# Tuning a helical minibinder against a Leptospira TetR regulator

The target is a TetR-family transcriptional regulator from *Leptospira*, possibly just one domain of it. Its binding site is largely helical, mixing hydrophobic and small polar side chains with several charged ones.

Target sequence: MGEKGEKSRDRMVRAMAEALETRGYSGTGLNDIVEASGAPKGSIYFHFPGGKEELATEALSSSGEEMGEFFQRVLKNSKSAANGIENILQSLETKLIASNFSKGCPISTTANETASEDGAVNEICQNIFKNWNAKLELFLRNSGYGKVRARELSLVLLSLMEGAILLSRTSRDVRPLRSAAKAAKQLLNAEE

Starting binder, 63 residues: DLDEIIVKLLYIELALQEMIRDIRRKYGDGENNPKAKKILKILQKALDIVEKLIKKVDKKKKQ

Modelled complex:
Amino acid sequence: MGEKGEKSRDRMVRAMAEALETRGYSGTGLNDIVEASGAPKGSIYFHFPGGKEELATEALSSSGEEMGEFFQRVLKNSKSAANGIENILQSLETKLIASNFSKGCPISTTANETASEDGAVNEICQNIFKNWNAKLELFLRNSGYGKVRARELSLVLLSLMEGAILLSRTSRDVRPLRSAAKAAKQLLNAEE
Amino acid sequence: DLDEIIVKLLYIELALQEMIRDIRRKYGDGENNPKAKKILKILQKALDIVEKLIKKVDKKKKQ
């Protein structure tokens, strides 16, 4: 594949990743991606013989890795478990405000739309969540929580953060994210 | 506090990335819009500076 072909392919993946943040998987057609990416009509099936499903799988994988790496950088520079979760929630608020509340989590949106299916798109979403939970669990273990408690907190905190993104985006209001930060602090400081 | 500085720089990095993505969505690389092309170059320079600052502060944090 030549340099021009790789640039076109990269533009298609980025266009799909953004569409997944805004319109979601079901709301995004391949014609939309051709238009948004500036790619030649018909070039999508040359790069992605599996069509929308293949393109979405790659876009989700790329988005999930990028988001996970960013959260790791935030957590690495945080002073405590509570501070780390607060910093992540602040970053999510920053992203929502910067996008004028137009962009949600592409992983949870797609997972919710594909949850009744058994296919590659739902499978990649499951794997991304497992990876995010594993990294958050490790952060909590390194912050002094036992194995069982860290696993429980990881699941609860990821659920809380995803719910706060959904509600903040829907209401165009950061208060759900701020309430989640307050609740997370209480949860992390509570003794079991 | 060097940790707090790094976290704030990460927020700035994220905001710059979103601005770049929004402009590219509307104008591509600015090939047909000289103003958009100039703005993209400025934003990319800012992003590069922020990334270098993060590395520099992180290096001092480890000392």

All structures and outcomes here are computed, not measured: they reflect how a model rates each variant's interface. Each trial is compared with the baseline, the best design so far.

## The charged end of the first helix

Trial 1 puts aspartate in place of the binder's Glu18 and asparagine in place of Asp22. Glu18 lies against target Ala98 and forms salt bridges with Lys95 and Lys103, while Asp22 also pairs with Lys103. After these swaps, the binder is predicted to bind more loosely. The model cannot place it reliably, and neither swap can be singled out.

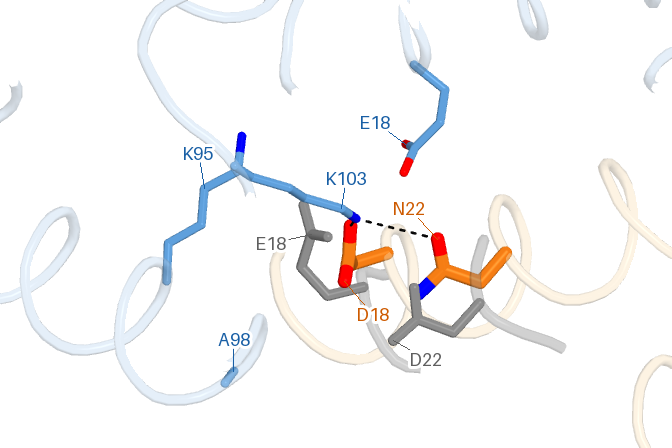
Aspartate at 18 and asparagine at 22 near target Glu18, Lys95, Ala98 and Lys103, with old side chains gray, new ones orange and target residues blue. These views use one predicted model apiece and draw its polar contacts as dashes; only those that persist from model to model count as bonds in the text.

Trial 2 tests aspartate in place of the lysine-paired Glu18 alone. This binder is a weaker predicted hit than the baseline, again without a dependable pose. Aspartate keeps the charge, but may reach the lysines poorly and offers little surface for packing.

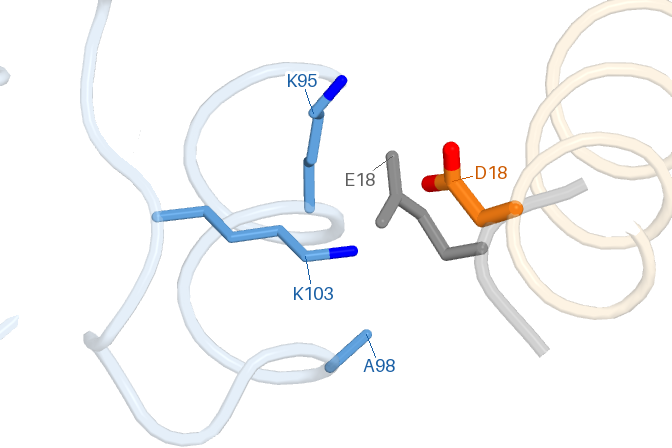
Aspartate at 18, with target Lys95, Ala98 and Lys103.

Trial 3 places lysine in place of the binder's Arg24, which has no consistent target contact. The predicted outcome is essentially no change, so the baseline stays. Lysine also stays clear of the target, which probably explains the indifference.

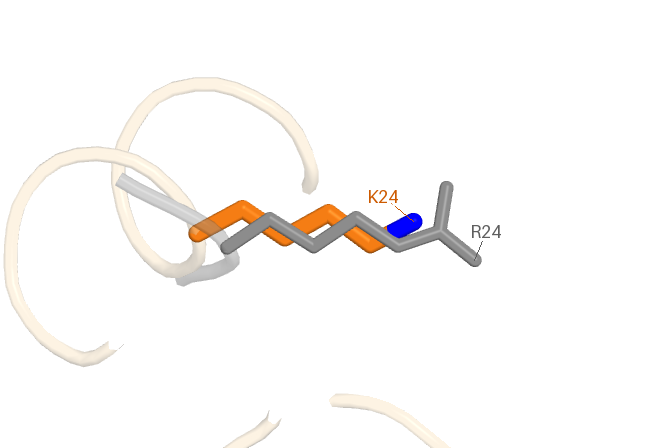
Lysine at 24, with no target residue close enough to draw.

## Across both helices

Trial 4 puts threonine in place of Ile54, a second-helix residue that only grazes target Arg73. After this swap, the binder is expected to bind more loosely. Threonine grazes Arg73 too, so the contacts offer no explanation. Perhaps the more polar side chain supports the binder's fold less well.

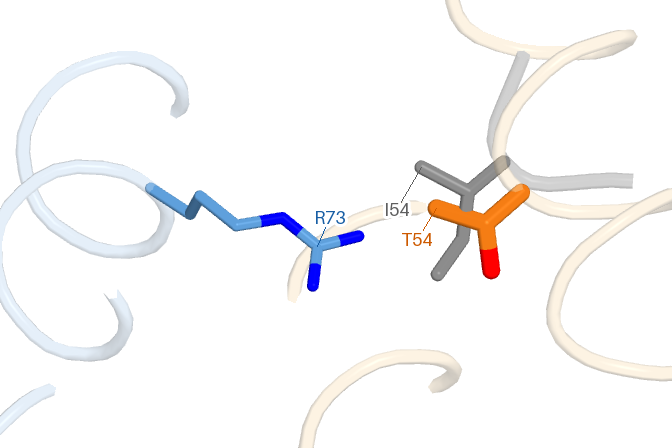
Threonine at 54, with target Arg73.

Trial 5 has glutamine in place of Leu14, which rests against target Phe70, Ser91 and Lys95. The result is a weaker predicted hit, with an uncertain pose. A polar amide is probably a poor substitute for leucine beside an aromatic ring.

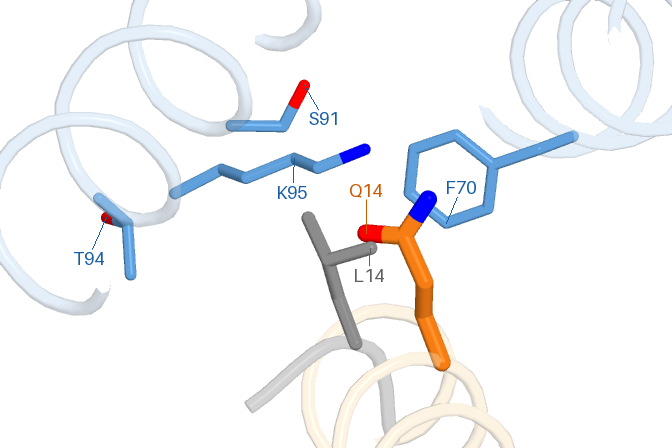
Glutamine at 14, with target Phe70, Ser91, Thr94 and Lys95.

Trial 6 introduces arginine in place of Lys61, which hydrogen-bonds from the second helix to target Asn77. The predicted outcome is a decline. No reliable pose emerges to show why, though the bulkier charged group may fit less easily.

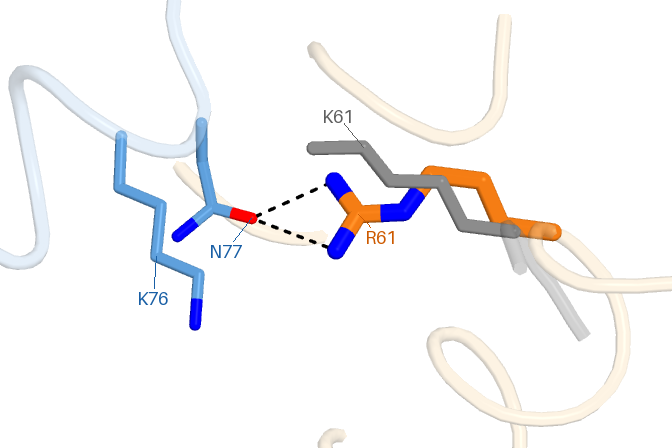
Arginine at 61, with target Lys76 and Asn77.

Trial 7 puts tryptophan in place of Glu18, the partner of target Lys95 and Lys103. With this swap, the binder is predicted to bind more loosely, and its placement becomes unclear. The large ring may simply lack room.

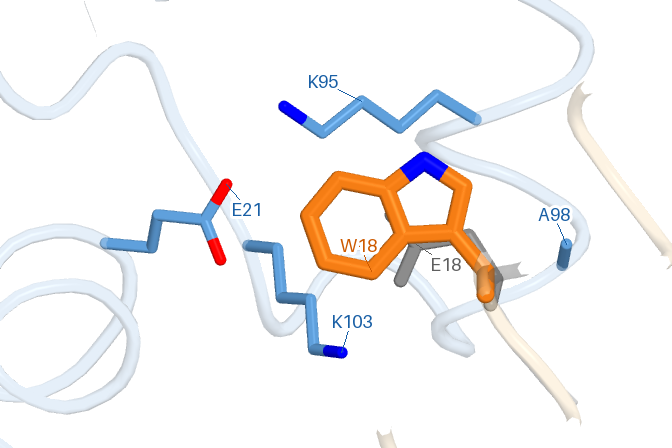
Tryptophan at 18, with target Glu21, Lys95, Ala98 and Lys103.

Trial 8 combines leucine in place of Ile6 with isoleucine in place of Tyr11. Ile6 touches target Asn77, while Tyr11 hydrogen-bonds to Asn87 and lies against Gln90 and Ser91. This binder is a stronger predicted hit and becomes the baseline.

Leu6 keeps the Asn77 contact, and Ile11 gives up the hydrogen bonds but adds packing on Thr94. The binder's Asp58 now pairs with target Arg73 as Glu13 lets go, and Leu10 leaves Phe70 and Val74. The binder seems to settle differently, though neither swap alone can be credited.

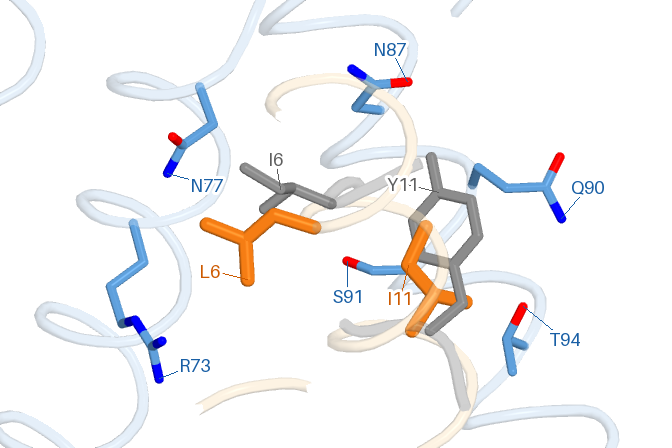
Isoleucine at 11 and leucine at 6, with target Arg73, Asn77, Asn87, Gln90, Ser91 and Thr94.

Trial 9 returns to arginine in place of Lys61, still bonded to target Asn77 in this baseline. The predicted outcome is a decline. Arginine keeps that hydrogen bond, but the binder's Asp3 loses Asn77 and its Asp58 loses Arg73. The larger group may nudge neighboring contacts apart.

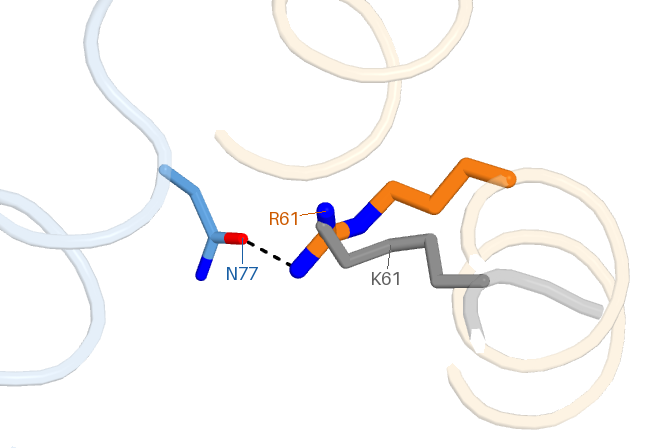
Arginine at 61, with target Asn77.

## Along the first helix

Trial 10 puts asparagine in place of Asp22, which by now has no lasting target contact. After this swap, the binder is predicted to bind tighter, and Asn22 is carried forward. It rests on target Ser99, where a neutral amide may sit more comfortably than a charge. The same swap accompanied Asp18 in trial 1, but Asp18 alone was enough to lower the prediction.

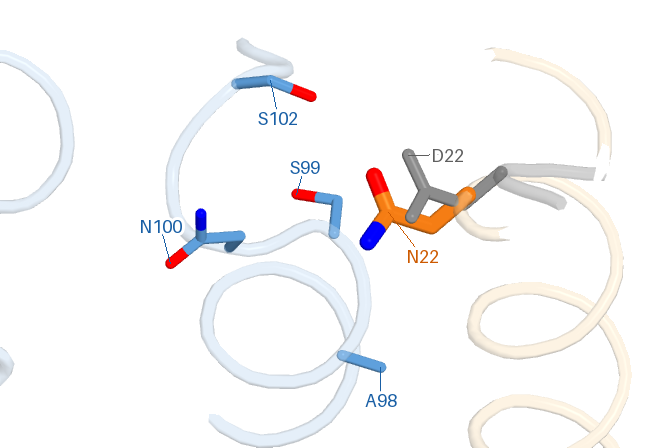
Asparagine at 22, with target Ala98, Ser99, Asn100 and Ser102.

Trial 11 has alanine in place of Leu10, which lies along target Arg73. This is a far weaker predicted hit. Alanine only brushes Phe70 and Arg73, and the binder's Asp58 loses its salt bridge. Leucine probably both fills space and steadies Arg73 for that pairing.

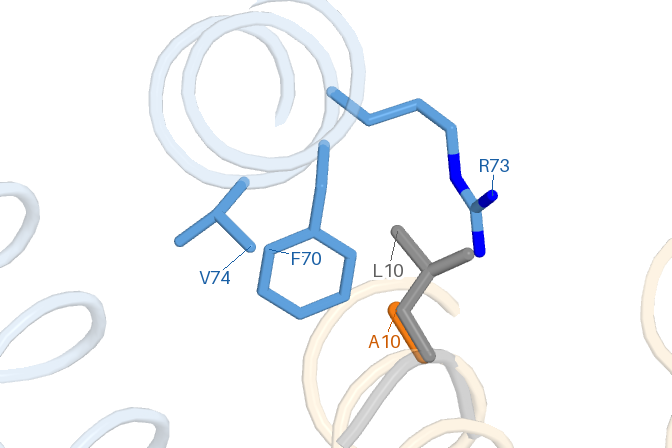
Alanine at 10, with target Phe70, Arg73 and Val74.

Trial 12 introduces threonine in place of Glu18, which now packs against target Lys95, Ala98, Ser99 and Lys103 and pairs with Lys103. The predicted outcome is an improvement, giving a new baseline.

Threonine drops Lys103 but keeps the other packing. The binder's Asn22 gains a hydrogen bond to Ser102, and its Arg25 moves away from the like-charged Lys103 and packs on target Glu18. A compact, neutral residue may let this end of the helix seat better.

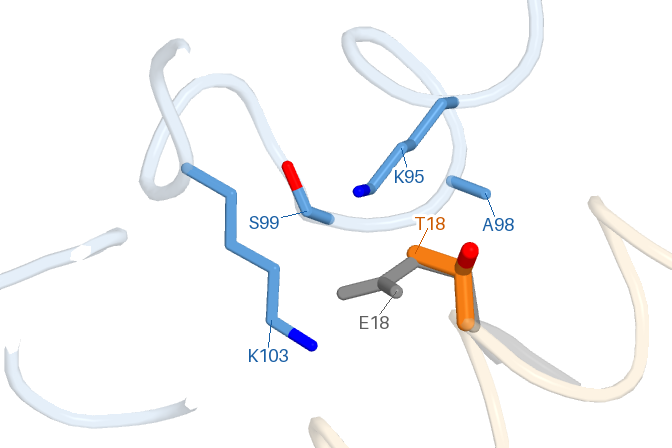
Threonine at 18, with target Lys95, Ala98, Ser99 and Lys103.

Trial 13 puts isoleucine in place of Thr18, amid target Lys95, Ala98 and Ser99. After this swap, the binder is expected to bind more loosely, so threonine stays. Isoleucine touches the same residues, but the binder's Leu14, Met19 and Asn22 lose packing on Lys95, Ala98 and Ser99, respectively. The extra bulk may prop the helix away.

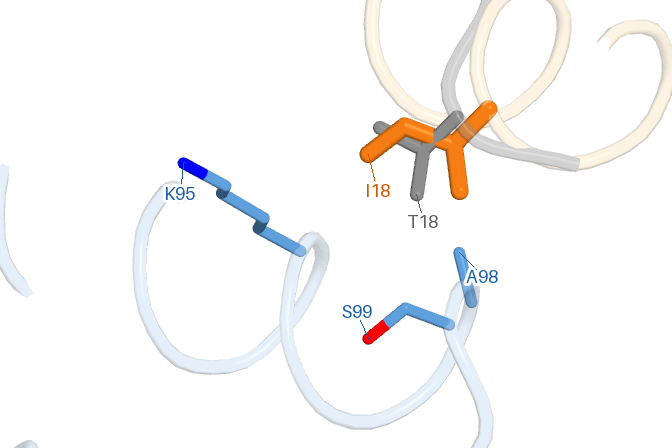
Isoleucine at 18, with target Lys95, Ala98 and Ser99.

Trial 14 combines arginine in place of Leu10 with tyrosine in place of Arg21. Leu10 packs on target Arg73, while Arg21 skims target Glu18, Glu66 and Lys103. This binder is a far weaker predicted hit, with no trustworthy pose. Repulsion between Arg10 and Arg73 is plausible, but tyrosine's share is unknown.

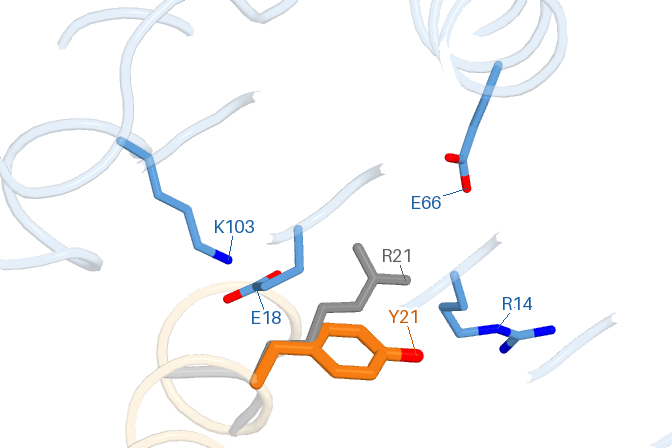
Tyrosine at 21, laid onto the earlier design's pose, with target Arg14, Glu18, Glu66 and Lys103.

Trial 15 introduces glycine in place of Asp3, which touches target Asn77, and glutamate in place of the lightly engaged Arg21. The predicted outcome is an improvement, and both swaps are kept. Gly3 hardly reaches Asn77, while Glu21 forms a salt bridge with Lys103 despite lying near the target's own Glu18 and Glu21. That bridge may help, but the swaps are not tested separately.

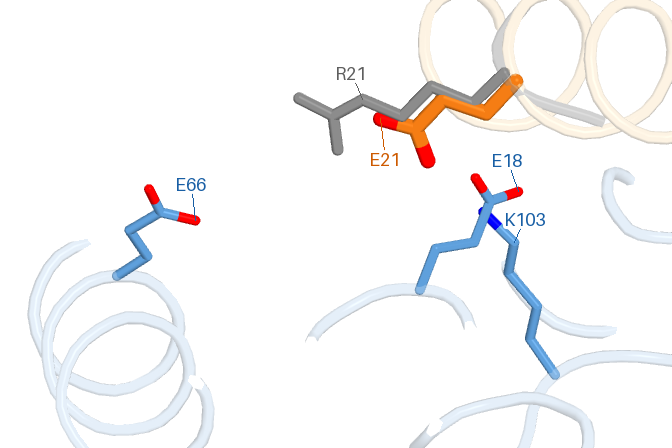
Glutamate at 21, with target Glu18, Glu66 and Lys103.

Trial 16 puts phenylalanine in place of Ile11, which contacts target Gln90, Ser91 and Thr94, and isoleucine in place of Thr18, which contacts Lys95, Ala98 and Ser99. After these swaps, the binder is predicted to bind much more loosely.

Phe11 trades Thr94 for Asn87, and Ile18 keeps threonine's partners. The binder's Leu10 regains Phe70, but Leu14 loses Ser91 and Lys95, and Met19 loses Ala98. Ile18 alone caused a smaller predicted decline on an earlier baseline, so both larger side chains may be lifting the helix.

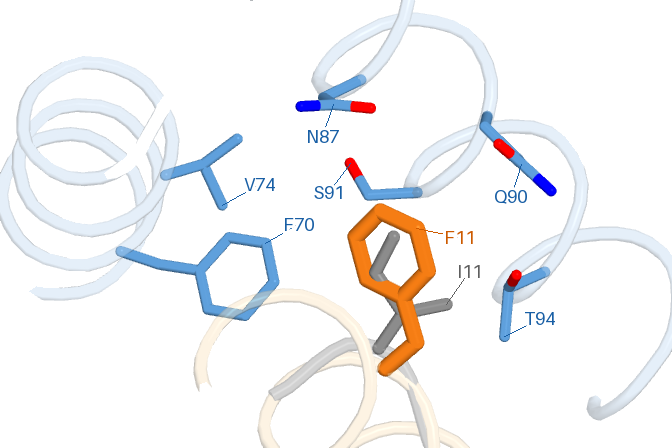
Phenylalanine at 11, with target Phe70, Val74, Asn87, Gln90, Ser91 and Thr94.

## The whole interface

The best design comes from trial 15 and carries Gly3, Leu6, Ile11, Thr18, Glu21 and Asn22. Its interface is modelled with confidence, and its predicted binding is far better than the starting design's.

Final binder: DLGEILVKLLIIELALQTMIENIRRKYGDGENNPKAKKILKILQKALDIVEKLIKKVDKKKKQ

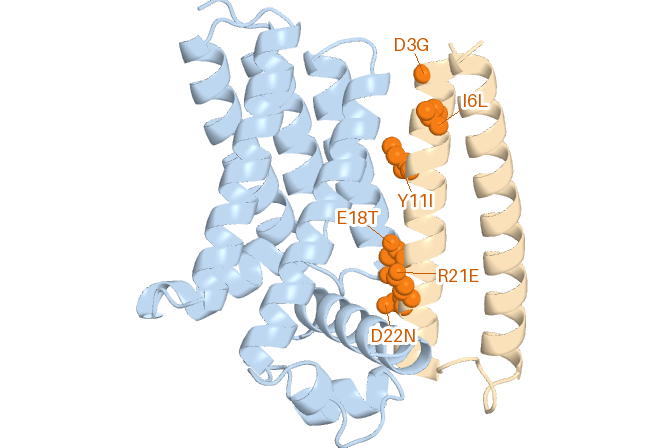
The final complex, with the target pale blue, the binder pale orange and side chains that differ from the start as orange spheres.

The predictions favor a closely seated first helix with aliphatic side chains at its center: Val7 on target Val74, Leu10 on Arg73, Ile11 on Thr94 and Leu14 on Phe70. Farther along, they favor compact, neutral polar residues, with Thr18 on Ala98 and Ser99, and Asn22 bonded to Ser102.

Charged side chains complete the modelled interface. The binder's Glu4 pairs with target Lys79, Glu21 with Lys103, Arg25 with Glu18 and Asp58 with Arg73, while Lys61 hydrogen-bonds to Asn77.

The predictions argue against alanine at 10, glutamine at 14, threonine at 54, arginine at 61, and aspartate or bulky hydrophobic residues at 18. Arginine at 10 and aromatic rings at 11 also look unpromising, though that evidence comes only from paired swaps.